# Fitting a minibinder to the ATP synthase epsilon chain

The starting design is a 78-residue minibinder that lays two helices across the strands of its target, the ATP synthase epsilon chain from an Acidobacteriota bacterium.

Target sequence: MSTTTLHLEVITPQRTVLSAQVSDLQFPSLTKGYYGILPTHTPLMTPLNDGIIFFSIGNQKKMVTVFGGFAEVGPERVTILAQESETQEQIDFNAAELEYEQALKLLKDSPNEDSVRTAQTLLDRARIRMECSGRTHSR

Starting design: MRRRYVINEEADLVLEFDDDTGEVEITYDGREYRVRFRGLDEEEIELLLEAIPRVLRVYAEAGNPPQLRAMLRILSRR

Computed backbone of the complex, before any changes:
């Protein structure tokens, strides 16, 4: 069973958000887009876009958010060092939905490009949280 | 050609990057942590030199030295 899993850790300033053996993962590399990591990957370090990290434990697909971070990849371990991160179970969908609505209003009322960029970032993060919560596809 | 980023003066947290060797040295509380950028082009290195200090600053300001040391040990793994 050697080299069939790798150790994924997701760390924020406050805590270790996730520590698990995973069979694969994908993360939103700033320079490479969504980038897939399998066991025995060559060493890599890359900043990440805000987004969702997808990973598998056994036959279960799982998600965790990453905001403001970078990845350190080794042959048997991947460490995500982020400013903020939430597992699917930690996300409050209703709060994220309110953030989305507030960001849309801010975007509509934005007077200049800097305000638009800020509003777009807030909108993207709220959308990411809603997607990660797993409540995006009922009916 | 060496670049120096003072990340948190109170914590004595400094990052130095040697343009010639591509090596990073982070000093925190009198200890040195070496970080290597492997398989990266110049643009990727510049992006990391912006991202890593920003993340380290947040860790330092959180007031959680054991977590900051854990991060530094992870970054300096061989």
């Amino acid at each position: 069973m050697s080299t069939t899993t790798l150790h994924l850790e997701v760390i924020t300033p406050q805590r270790t958000v996730l520590s698990a053996q995973v069979s694969d993962l994908q993360f939103p590399s700033l320079t490479k887009g969504y980038y897939g990591i399998l066991p025995t990957h060559t060493p890599l370090m890359t900043p990440l876009n805000d987004g969702i990290i997808f990973f598998s434990i056994g036959n279960q697909k799982k998600m965790v958010t990453v905001f403001g971070g970078f990845a350190e990849v080794g042959p048997e371990r991947v460490t995500i060092l982020a400013q903020e991160s939430e597992t699917q179970e930690q996300i409050d969908f209703n709060a994220a939905e309110l953030e989305y609505e507030q960001a849309l209003k801010l975007l509509k009322d934005s007077p200049n490009e800097d305000s638009v960029r800020t509003a777009q970032t807030l909108l993207d993060r709220a959308r990411i949280r809603m997607e990660c919560s797993g409540r995006t596809h009922s009916r | 050609m060496r670049r120096r980023y003072v990340i948190n003066e109170e914590a004595d947290l400094v990052l130095e990057f040697d343009d010639d060797t591509g090596e990073v040295e982070i000093t925190y509380d009198g200890r040195e942590y070496r970080v290597r950028f492997r398989g990266l082009d110049e643009e990727e290195i510049e992006l990391l030199l912006e991202a890593i200090p920003r993340v380290l600053r947040v860790y330092a300001e959180a007031g959680n030295p054991p977590q900051l040391r854990a991060m530094l040990r992870i970054l300096s793994r061989r």

Helix 1 runs from the target's L30 and K32, over M45 and F70, to P13. Helix 2 returns alongside it, touching the target's R15, L81 and T79. All the structures here are computed, and every statement about binding comes from a prediction rather than a measurement. Each mutant is compared with the parent, the best design so far.

## Around the target's P13 and neighboring strands

The first mutant changes Y to F at position 59, and the predicted verdict is stronger binding. Binder Y59 hydrogen-bonds to the backbone of target I11 and packs against I11, T12 and P13. Phenylalanine gives up the bond but keeps the packing, which suggests that the ring matters more than its hydroxyl in this largely nonpolar spot. This mutant becomes the parent.

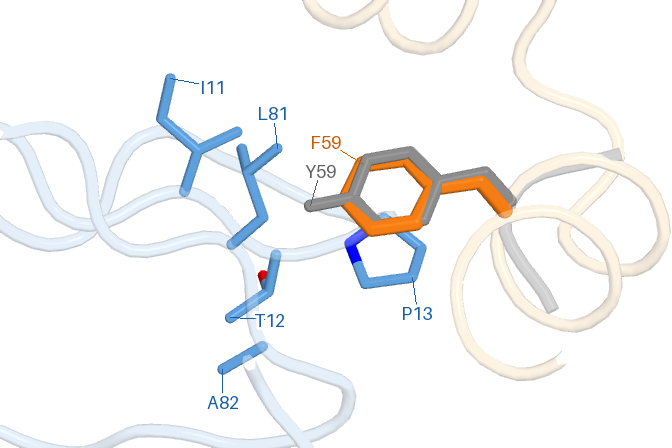
Y to F at position 59 beside target I11, T12, P13 and L81, with the old side chain in gray, the new one in orange and the target in blue. Each close-up shows one of several predicted models, with close polar atoms joined by dashes; the description keeps to bonds found in a majority of the models.

Taken together, R to L at position 38, L to A at 48 and N to S at 64 appear to disfavor binding strongly in the model. Binder L38 still touches target P43, but A48 trades the target's M45, T46 and P47 for F70, and S64 loses the hydrogen bond to the target's P13 backbone. Binder L47, V55 and L75 lose packing too. The shortened side chain at 48 is a plausible cause, though it is not tested alone.

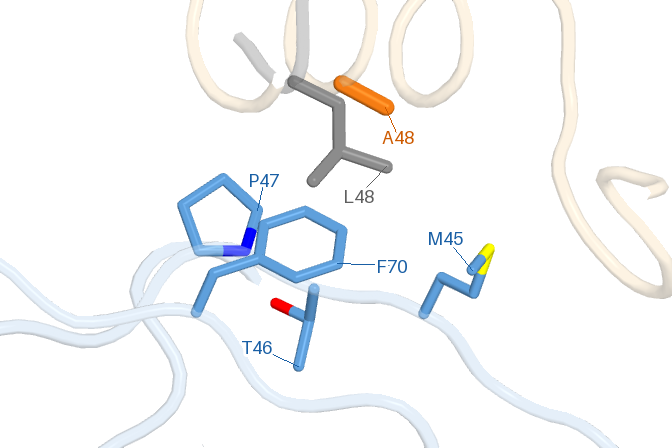
L to A at position 48, with target M45, T46, P47 and F70.

With I to Y at position 74, predicted affinity falls. The isoleucine rests on target T79, whereas tyrosine reaches over to I11 and hydrogen-bonds to E9. The new bond may not make up for fitting a large ring between the helix and the target's strands.

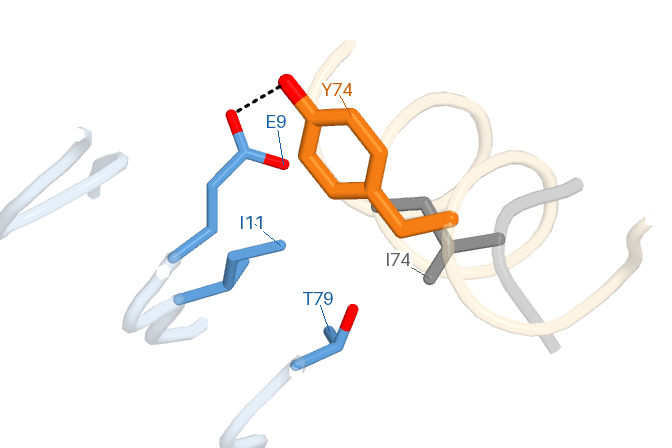
I to Y at position 74, with target E9, I11 and T79.

The computed verdict on N to F at position 64 is greatly reduced binding. The hydrogen bond to the target's P13 backbone disappears, and the ring finds no lasting contact. Binder Q67 also slips off P13, so a bulky residue here may disturb how this loop and helix 2 sit.

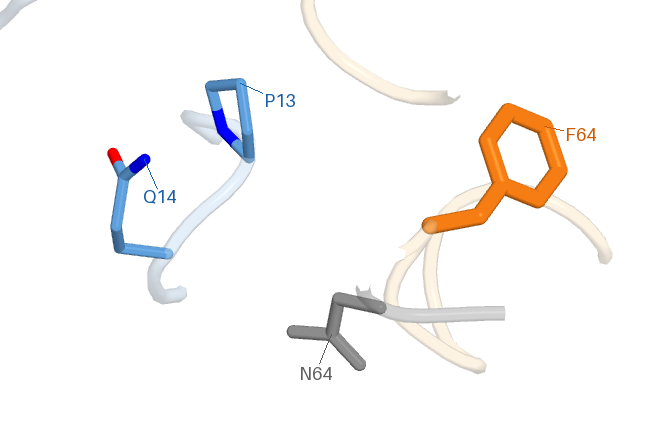
N to F at position 64, with target P13 and Q14.

## Along the rim

The thing to know about L to I at position 47 is that it is predicted to weaken the interaction. Leucine touches target L30, while isoleucine touches P47 instead. Branching closer to the backbone probably costs it the reach to L30.

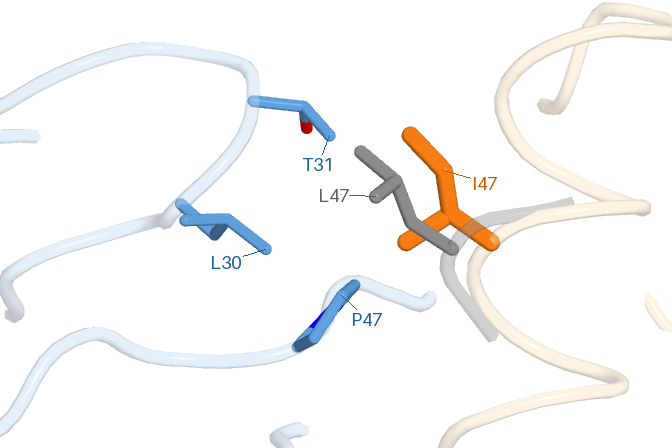
L to I at position 47, with target L30, T31 and P47.

The next mutant changes F to Y at position 37, E to N at 44 and L to R at 75, and is modelled as destabilizing for binding. Binder Y37 stays on target M45, while N44 replaces a salt bridge to target K32 with a hydrogen bond to T46. Binder R75 leaves the target's F70 and L81 for polar bonds with E72 and T79. Giving up nonpolar packing for exposed polar contacts may be a poor trade, but the edits cannot be separated.

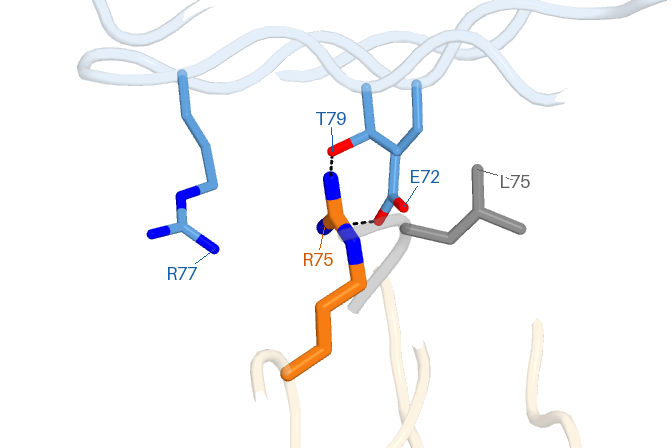
L to R at position 75, with target E72, R77 and T79 and the old binder laid onto the new pose.

As a set, A to G at position 51, F to L at 59 and N to T at 64 appear very unfavorable for predicted binding. In the parent, these residues meet the target at P47, at I11 through P13, and at the P13 backbone, respectively. The mutant has no reliable placement, so there are no new contacts to interpret.

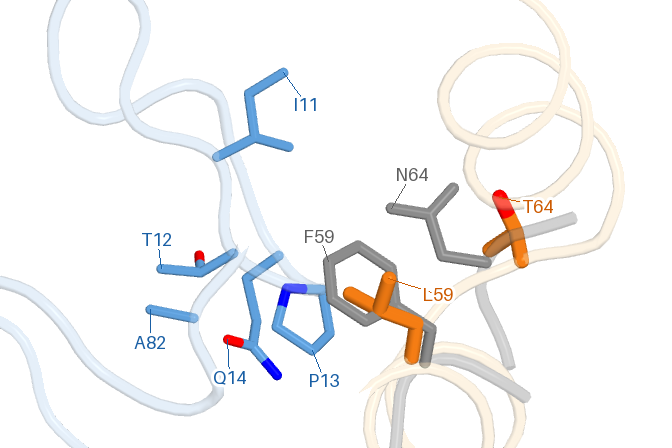
F to L at position 59 and N to T at 64, laid onto the earlier design's pose, with target I11, T12, P13 and Q14.

## The target's E9 strand and the F70 patch

With A to K at position 70, predicted affinity rises. Alanine has no consistent contact, but lysine lies along target I11, forms a salt bridge with E9 and hydrogen-bonds to T16. A long hydrocarbon stem with a positive tip seems to suit those neighbors. This mutant is the new parent.

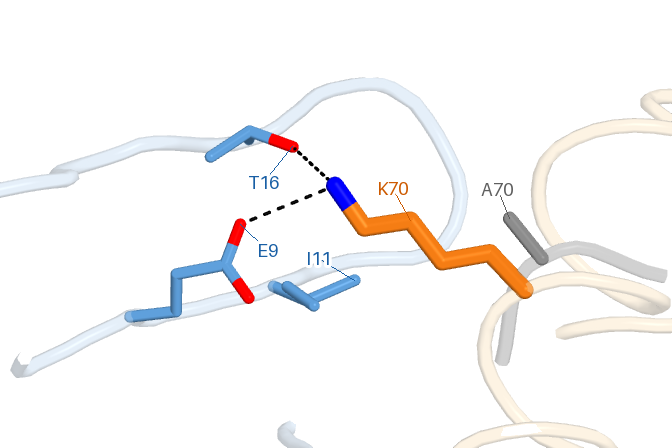
A to K at position 70, with target E9, I11 and T16.

For F to H at position 59, N to L at 64 and K to V at 70, the computed verdict is much poorer binding. All three replace residues that touch the target between E9 and T16, and the binder no longer settles into a trustworthy pose. No single edit can be blamed.

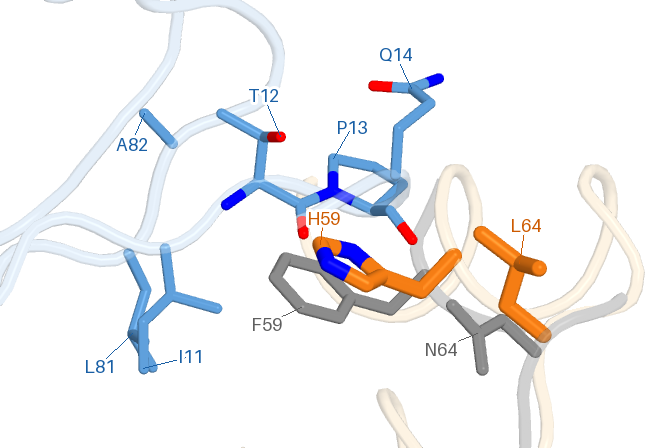
F to H at position 59 and N to L at 64, with target I11, T12, P13 and L81.

Changing I to L at position 52 sharply weakens the predicted interaction. Isoleucine packs against target F70, but leucine holds no steady contact, and binder R38, L47 and L48 each lose one. The two side chains are the same size, so shape is the likely explanation.

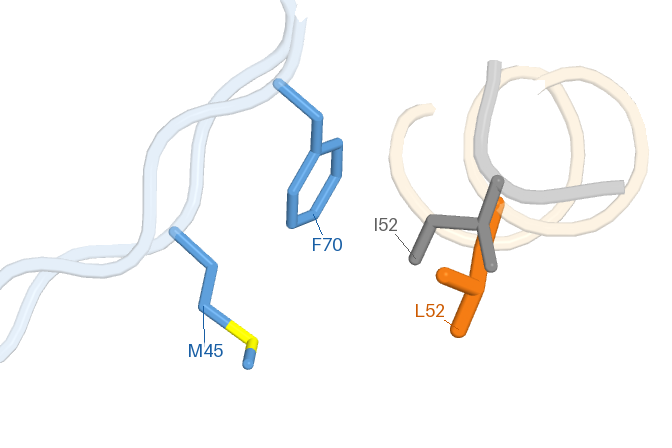
I to L at position 52, with target M45 and F70.

Another mutant changes L to A at position 40, V to T at 55 and I to A at 74, and comes out roughly neutral for predicted binding. Binder position 40 only grazes target M45 either way, and threonine, shaped much like valine, stays on target F70. Binder A74 loosens its hold on target T79, while new polar contacts elsewhere may offset small losses. The parent stays.

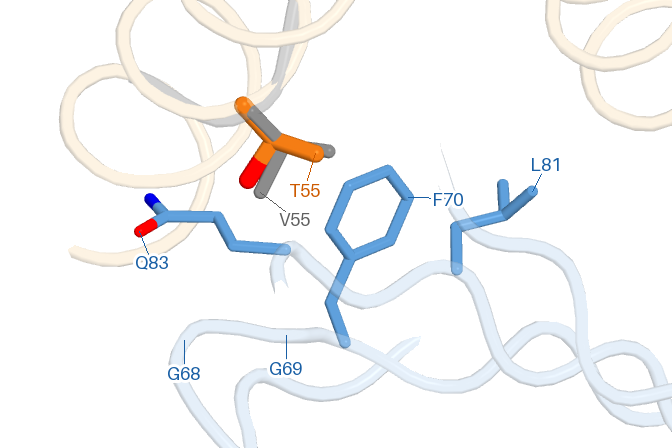
V to T at position 55, with target G69, F70, L81 and Q83.

Together, A to L at position 11, R to D at 54 and P to I at 65 appear about binding-neutral in the model. None of these positions has a steady target contact in the parent, and afterward binder D54 merely brushes target Q83. They seem too peripheral to matter much, and are not kept.

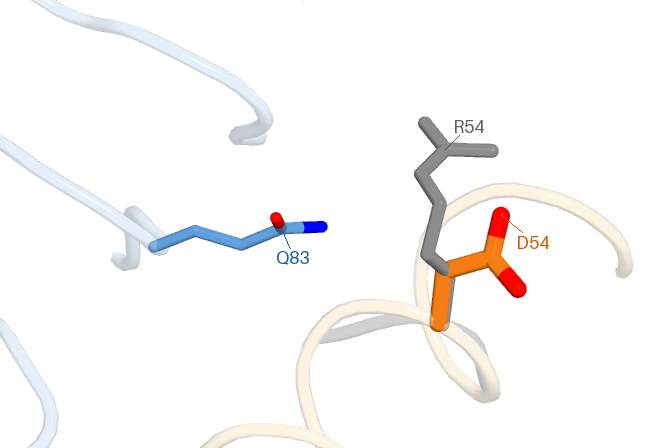
R to D at position 54, with target Q83.

## Where the helices meet the sheet

With I to A at position 74 alone, predicted affinity stays about where it was. Packing on target T79 gives way to faint contact with I11, E72 and T79. The isoleucine apparently adds little, and the parent is unchanged.

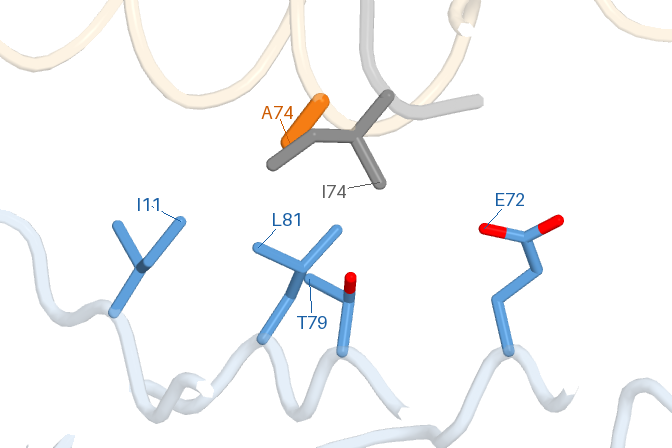
I to A at position 74, with target I11, E72, T79 and L81.

The computed verdict on K to G at position 70, M to A at 71 and I to A at 74 is improved binding. Glycine gives up all of lysine's contacts, A71 keeps only target L81, and the backbone of A74 hydrogen-bonds to target T79. Binder I52, V55 and F59 gain packing on target M45, G69 and L81, respectively, although N64 loses its hydrogen bond and L75 leaves L81.

Smaller side chains on helix 2 may let both helices settle closer. Since the edit at 74 is neutral alone, the gain seems to need at least one of the other two. All three carry into the new parent.

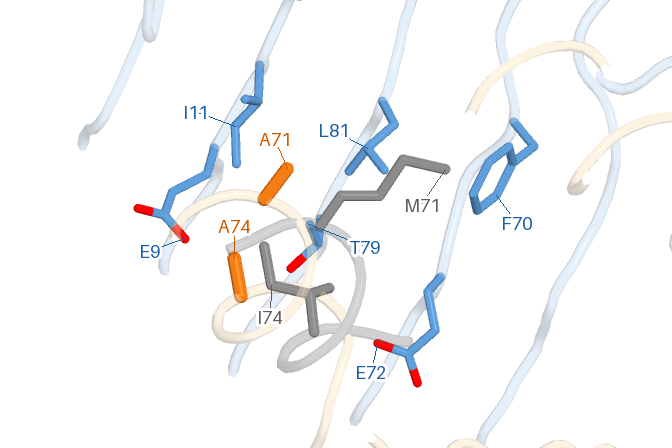
I to A at position 74 and M to A at 71, with target I11, F70, T79 and L81.

The thing to know about V to A at position 58 is that it leaves the predicted interaction about the same. Valine packs against target Q83, and alanine only skims Q83 and P13. This edge contact seems dispensable, but the parent keeps its valine.

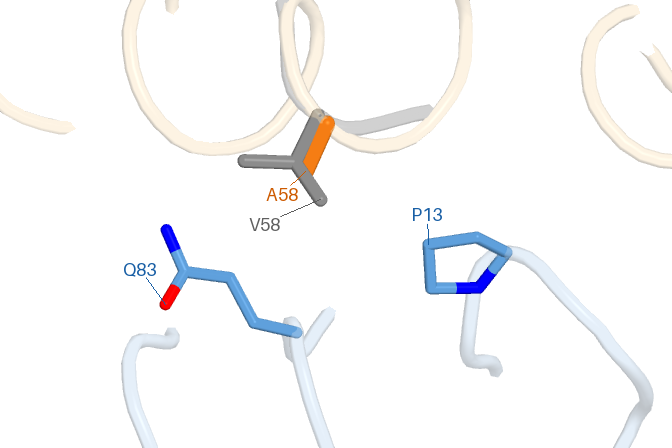
V to A at position 58, with target P13 and Q83.

A mutant with E to V at position 16, E to P at 42 and I to V at 52 is modelled as roughly neutral for binding, so it is not carried forward. Binder positions 16 and 42 make no lasting target contact before or after. Binder V52 loses target M45 but, unlike leucine, keeps F70. Valine and isoleucine both branch at the beta carbon, which may be the shape this position needs.

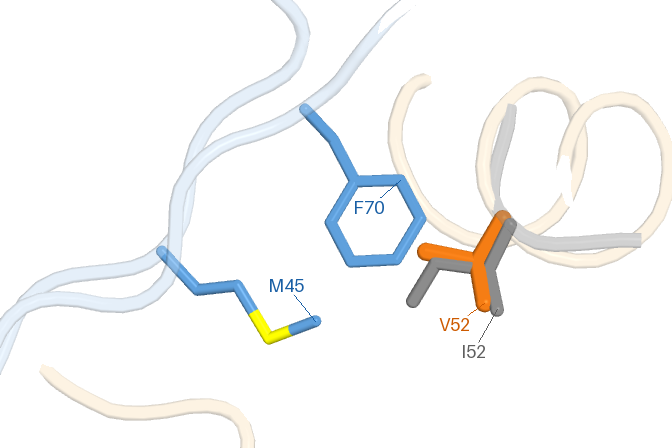
I to V at position 52, with target M45 and F70.

Taken on its own, L to M at position 75 is predicted to disfavor binding. Methionine keeps leucine's contacts with target F70 and E72 and adds T79, so the contacts do not explain the drop.

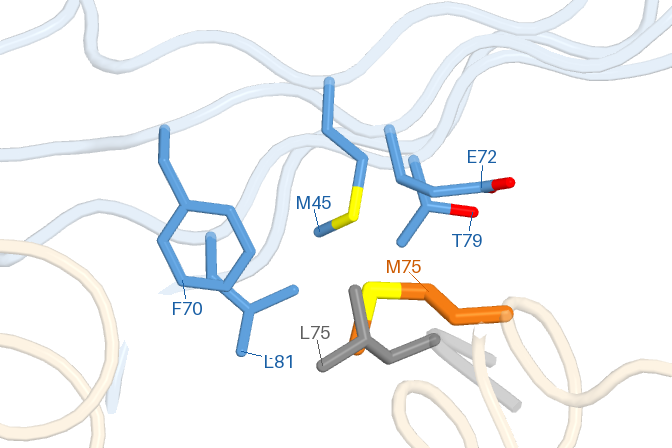
L to M at position 75, with target F70, E72, T79 and L81.

## The interface as a whole

The best design carries Y to F at position 59, A to G at 70, M to A at 71 and I to A at 74. It has a confidently modelled interface and is predicted to bind far better than the start.

Final design: MRRRYVINEEADLVLEFDDDTGEVEITYDGREYRVRFRGLDEEEIELLLEAIPRVLRVFAEAGNPPQLRGALRALSRR

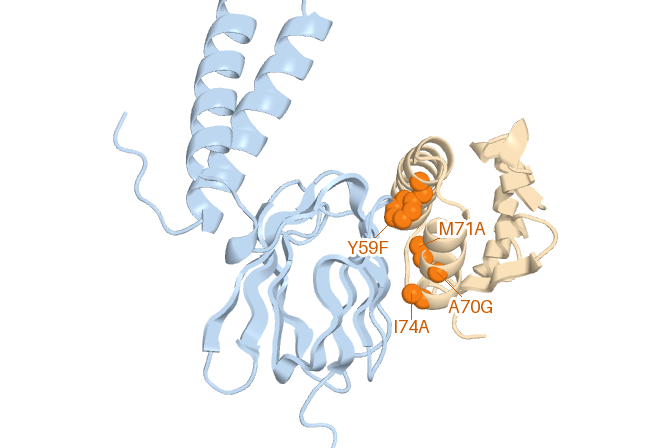
The final complex, with the target in pale blue, the binder in pale orange and the side chains that differ from the start as orange spheres.

The predictions favor well-fitted nonpolar packing across the target's M45, P47, F70 and L81. On the binder, that means leucine at 47 and 75, probably leucine at 48, a beta-branched residue at 52, and phenylalanine at 59 against the target's I11 through P13. Binder Q67 and E44 supply polar contacts at the edges, though their individual worth is untested.

On helix 2, the predictions favor small residues at 70, 71 and 74 together, while lysine at 70 helps when its neighbors are larger. They argue against big rings at 64 or 74, and every mutant replacing N64 does much worse, even though its hydrogen bond is absent from the best design. Above all, they caution against assuming that similar side chains are interchangeable at 47, 52 and 75.